Tuning a nanobody against a gene transfer agent family protein

The starting design is a nanobody that rests its CDR2 and CDR3 loops against a mostly helical face of a gene transfer agent family protein from Sphingomonadaceae. Every structure and effect on binding described here comes from computation, with nothing measured in an experiment.

The target: MHTNPHQSRSAVLENVFVHDGYFRLALRIGELITLQEKTGVGPYVLANRIVHGEWRVTDITETVRLALIGGGMGEQQAYDLVTRAITPGNLMTYAGLAGEALFAAIMGVDDEQPEAIDGEGDEDPFPQTPVD

The starting nanobody: QVQLQESGGGLVQAGGSLRLSCAASGRTSSTPIMGWFRQAPGKEREFVAAVLARYGVTYYADSVKGRFTISRDNAKNTVFLQMNSLKPEDTAVYYCAGSERLGLLDLIENADYWGKGTQVTVSS

Numbering runs sequentially along each chain. The binder's L52, Y55, V57 and L102 gather around target F103, while its R54 and Y55 make polar contacts with target E100. Binder Y59, L104 and L105 cover the stretch around target V51 and H52. This design is the first baseline, and each mutant is built on and compared with the baseline of the moment.

What does Y59→R do? The binder's tyrosine hydrogen-bonds to target N48 and lies against V51 and H52. Predicted affinity falls sharply, and the mutant cannot be placed reliably. A flexible, charged arginine probably makes a poor replacement for the ring.

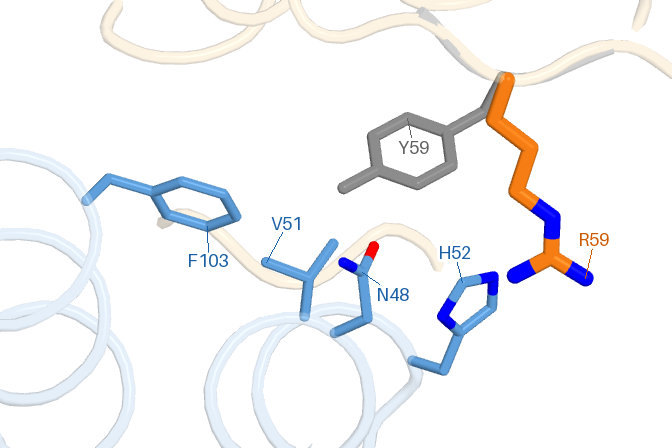
Y59→R overlaid on the baseline pose, with the old side chain gray, the new one orange and target N48, V51, H52 and F103 blue. Each close-up shows one of several predicted models, with close polar atoms joined by dashes; the text goes by what most predictions agree on, which may be fewer bonds.

How about A53→W + R54→K + L105→G? Binder A53 has no stable contact, R54 forms a salt bridge with target E100, and L105 leans on target H52 and G53. The mutant comes out behind in the prediction. K54 keeps the bridge, W53 finds no steady partner and G105 grazes target V51. The binder shifts, separating its R101 from target T93 and its L102 from F103, which may explain the loss.

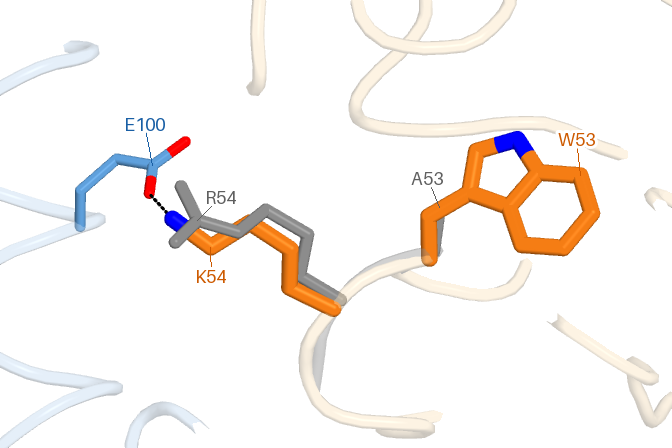
R54→K and A53→W with target E100, the old binder overlaid on the new pose.

What comes of L102→F + L105→G + D106→G? In CDR3, L102 meets target G99, E100 and F103, L105 meets H52 and G53, and D106 brushes M92. Predicted affinity rises, and all three substitutions enter the baseline. F102 keeps the leucine's partners and adds target V51 and G96, while the new glycines touch little. In the adjusted pose, binder V57 gains target M107 and L104 gains H52, though R101 leaves T93. The target's helical glycines plausibly leave room for a broad ring.

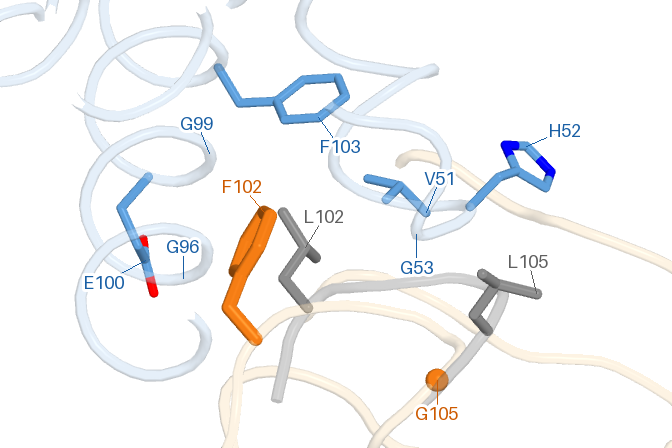
L102→F and L105→G with target V51, H52, G96, G99 and F103.

What happens with S29→E + Y55→R + L104→F? Binder S29 skims target A116. Y55 hydrogen-bonds to the side chain and backbone of target E100 and contacts F103, A104, M107 and V109. L104 lies against target V51 and H52, sharing a backbone hydrogen bond with V51. This is a far poorer predicted binder, with no dependable pose. Losing the tyrosine's network is a likely contributor.

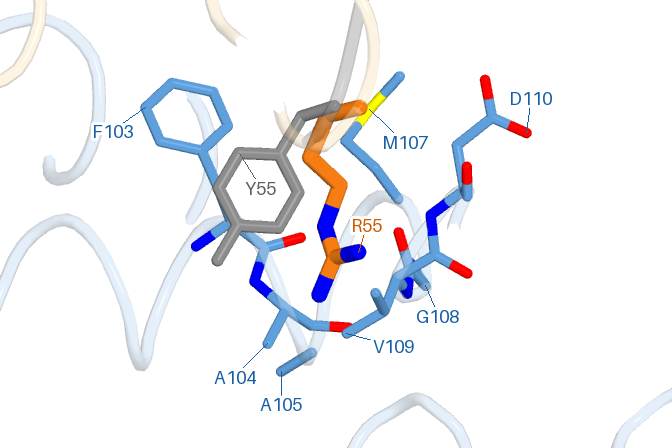
Y55→R overlaid on the baseline pose near target F103, A104, M107 and V109.

And Y59→W + E100→Y + F102→Y? Binder Y59 holds target N48, V51 and H52, the binder's own E100 has no steady partner, and F102 covers the patch around target G99. The mutant lands far behind in the prediction and has no clear placement. Either altered ring at the interface could fit badly, but the effects cannot be separated.

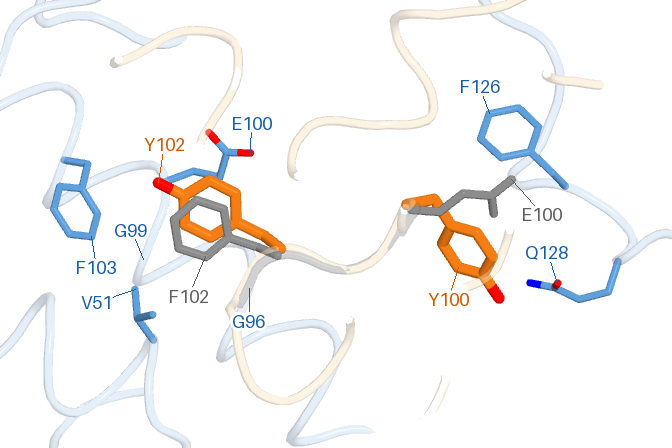
Binder F102→Y and E100→Y overlaid on the baseline pose with target V51, G99, F103 and F126.

Does D112→F matter? This CDR3 aspartate makes no lasting contact with the target. The substitution is expected to hurt. The pose moves, yet the phenylalanine finds no partner either, so the contacts do not explain the result.

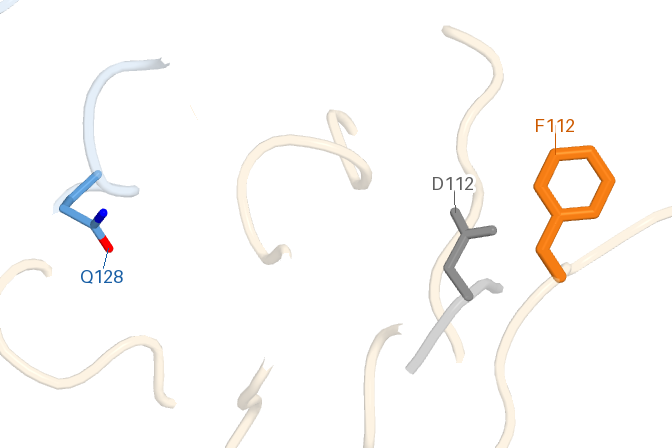
D112→F with target Q128.

How does S29→W + F102→Y + D112→W fare? Of these binder residues, only F102 is well engaged, spanning target V51, G96, G99, E100 and F103. Predicted affinity drops steeply. Neither tryptophan makes steady contact. In a shifted pose, Y102 reaches target I50 and hydrogen-bonds to E100 but loses F103, suggesting that the hydroxyl may disturb useful packing.

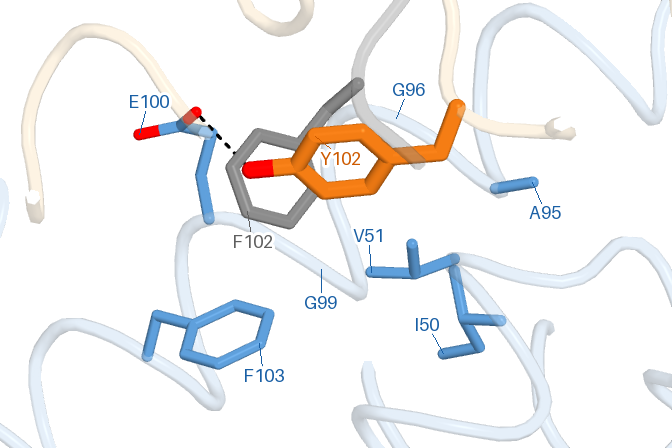
F102→Y with target I50, V51, E100 and F103, the old binder overlaid on the new pose.

What about Y59→D + G103→E + D112→G? Binder Y59 sits on target N48, V51 and H52, G103 just reaches V51, and D112 is unengaged. The mutant is expected to be a much weaker binder, and no trustworthy pose emerges. Trading a ring for two negative charges near the nonpolar target V51 is probably costly.

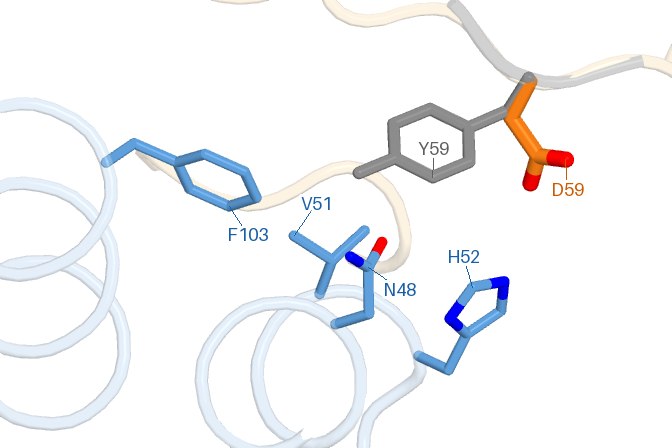
Y59→D overlaid on the baseline pose by target N48, V51 and H52.

What if F102→L is made alone? This restores the binder's original leucine where the ring stretches from target V51 to F103. Predicted affinity falls a long way, leaving no reliable pose. With glycines at binder positions 105 and 106, the design evidently leans on phenylalanine, perhaps for its wider, flatter surface.

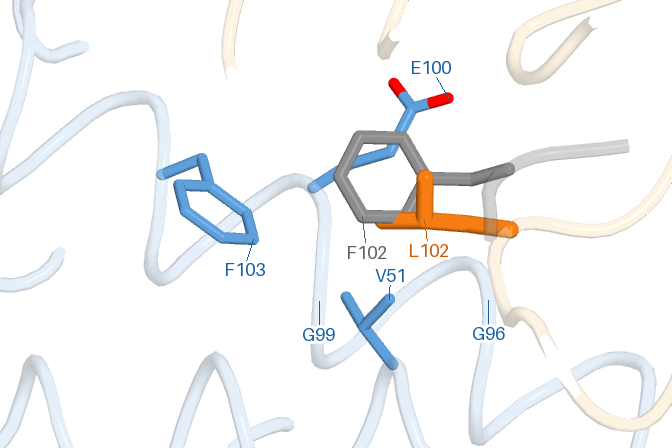
F102→L among target V51, G96, G99, E100 and F103.

Where does S30→T + V57→I + G103→M lead? Binder S30 has no regular partner, V57 rests on target F103 and M107, and G103 grazes V51. The result is a much poorer predicted binder. I57 keeps the valine's partners and M103 contacts target V51 and M92, but the pose changes, with binder F102 losing V51 and L104 losing H52. The added bulk may displace more useful contacts.

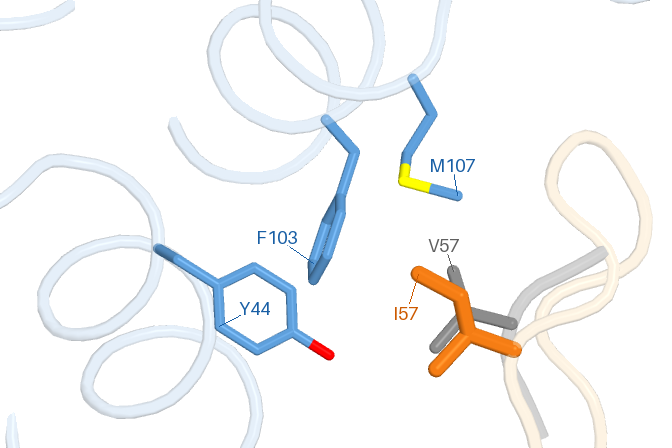
V57→I with target Y44, F103 and M107.

What does R54→K do by itself? In this baseline, the binder's arginine only brushes target L13, E100, V109 and Q113. Predicted affinity is essentially unchanged, and arginine stays. The pose shifts and lysine lightly touches target E100 and E115, so either positive side chain seems adequate here.

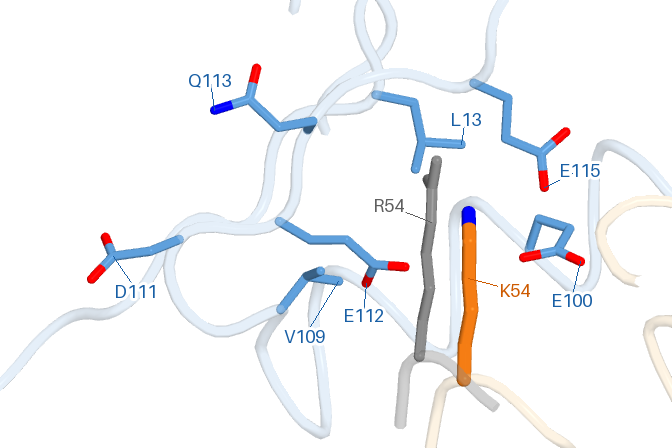
R54→K with target L13, E100, V109, Q113 and E115.

How about R27→V + L52→N + Y59→V? Binder R27 skims target E120 and D122, L52 presses on F103, and Y59 engages N48, V51 and H52. The mutant comes out far behind in the prediction, without a settled placement. It probably weakens two packing sites at once, making one polar and shrinking the other.

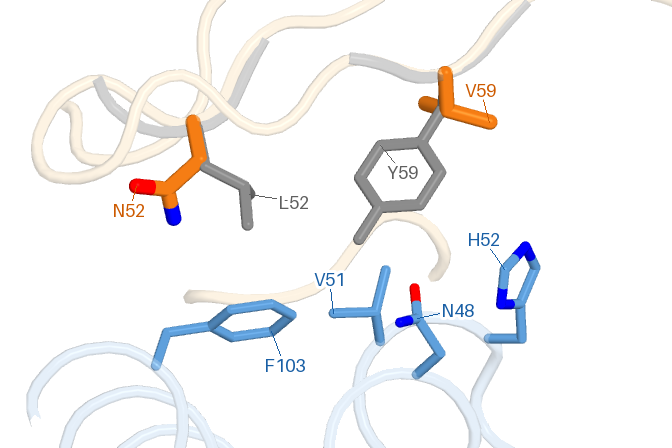
Y59→V and L52→N overlaid on the baseline pose with target N48, V51, H52 and F103.

What follows from P32→K? This CDR1 proline makes only glancing contact with target E100. The mutant comes out ahead in the prediction and becomes the baseline. K32 forms a salt bridge with that glutamate, and the likely benefit is a long, positive side chain reaching a charge that proline cannot pair with.

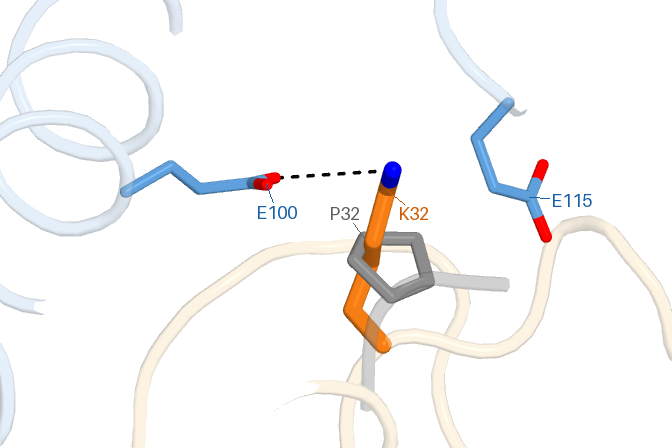
P32→K with target E100 and E115.

And Y55→K? The binder's tyrosine hydrogen-bonds to target E100 and nestles against F103, A104 and M107. The substitution is expected to hurt badly, and the binder can no longer be positioned with confidence. Lysine could complement the glutamate's charge, but it presumably cannot replace both ring and hydroxyl.

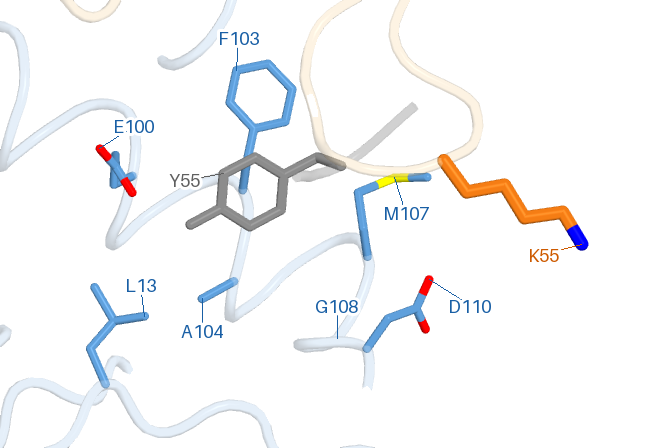
Y55→K overlaid on the baseline pose near target E100, F103, A104 and M107.

How does Y59→W fare alone? The binder's tyrosine hydrogen-bonds to target N48 and lies across N48, V51 and H52. Predicted affinity falls. Tryptophan still bonds to N48 and touches V51, but exchanges H52 for F103. The pose shifts, and binder Y55 loses its bond to the backbone of target E100. The larger ring seems to unsettle the surrounding fit.

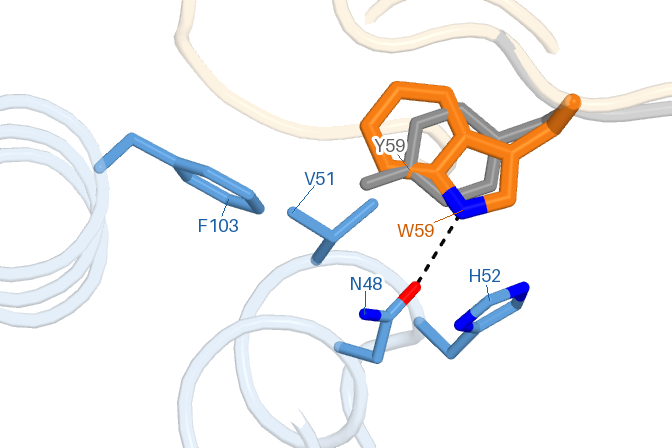
Y59→W with target N48, V51, H52 and F103.

What is the effect of K32→Y? The binder's lysine is salt-bridged to target E100. The mutant is expected to be a weaker binder. Tyrosine merely rests against the glutamate, and as the pose moves, binder F102 gains target I50 while Y59 loses its packing against N48. Charge appears to count for more than bulk here.

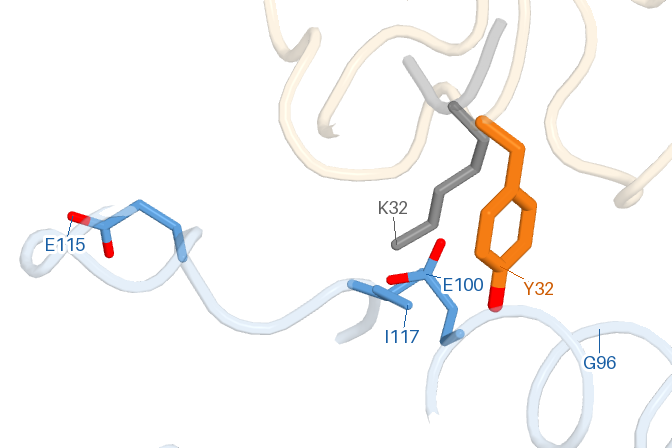
K32→Y with target G96, E100, E115 and I117.

The best design carries P32→K + L102→F + L105→G + D106→G. It is a far better predicted binder than the start, with moderate confidence in its modelled interface.

Its sequence: QVQLQESGGGLVQAGGSLRLSCAASGRTSSTKIMGWFRQAPGKEREFVAAVLARYGVTYYADSVKGRFTISRDNAKNTVFLQMNSLKPEDTAVYYCAGSERFGLGGLIENADYWGKGTQVTVSS

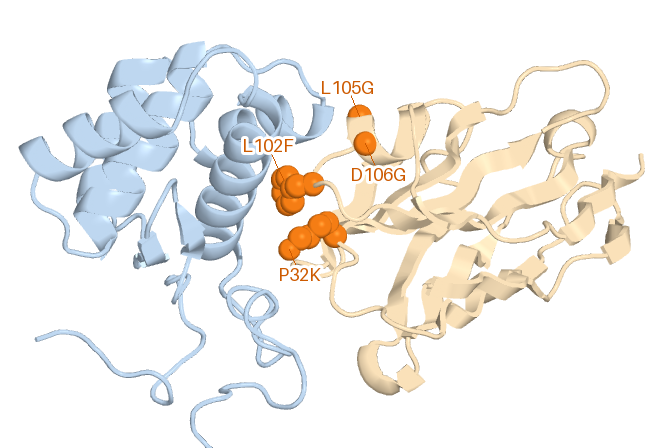
The final complex, with the target pale blue, the binder pale orange and side chains that differ from the start as orange spheres.

Against this target, the predictions favor a binder that covers target V51 and F103 while giving target E100 polar partners. Three binder rings carry much of that interface: phenylalanine at 102 over the helical glycines, tyrosine at 55 linking E100 to the nonpolar surface beside it, and tyrosine at 59 by N48 and H52. Lysine is favored at binder position 32, while 54 accepts arginine or lysine. The binder's aliphatic L52, V57 and L104 complete the packing, though none is tested alone.

The predictions argue against replacing either tyrosine with a charged residue, enlarging binder position 59 to tryptophan, or returning 102 to leucine. Tyrosine at 102 and larger residues at binder position 103 also look unfavorable, although they appear only alongside other substitutions. Adding aromatic bulk where the binder has no steady contact shows no predicted benefit.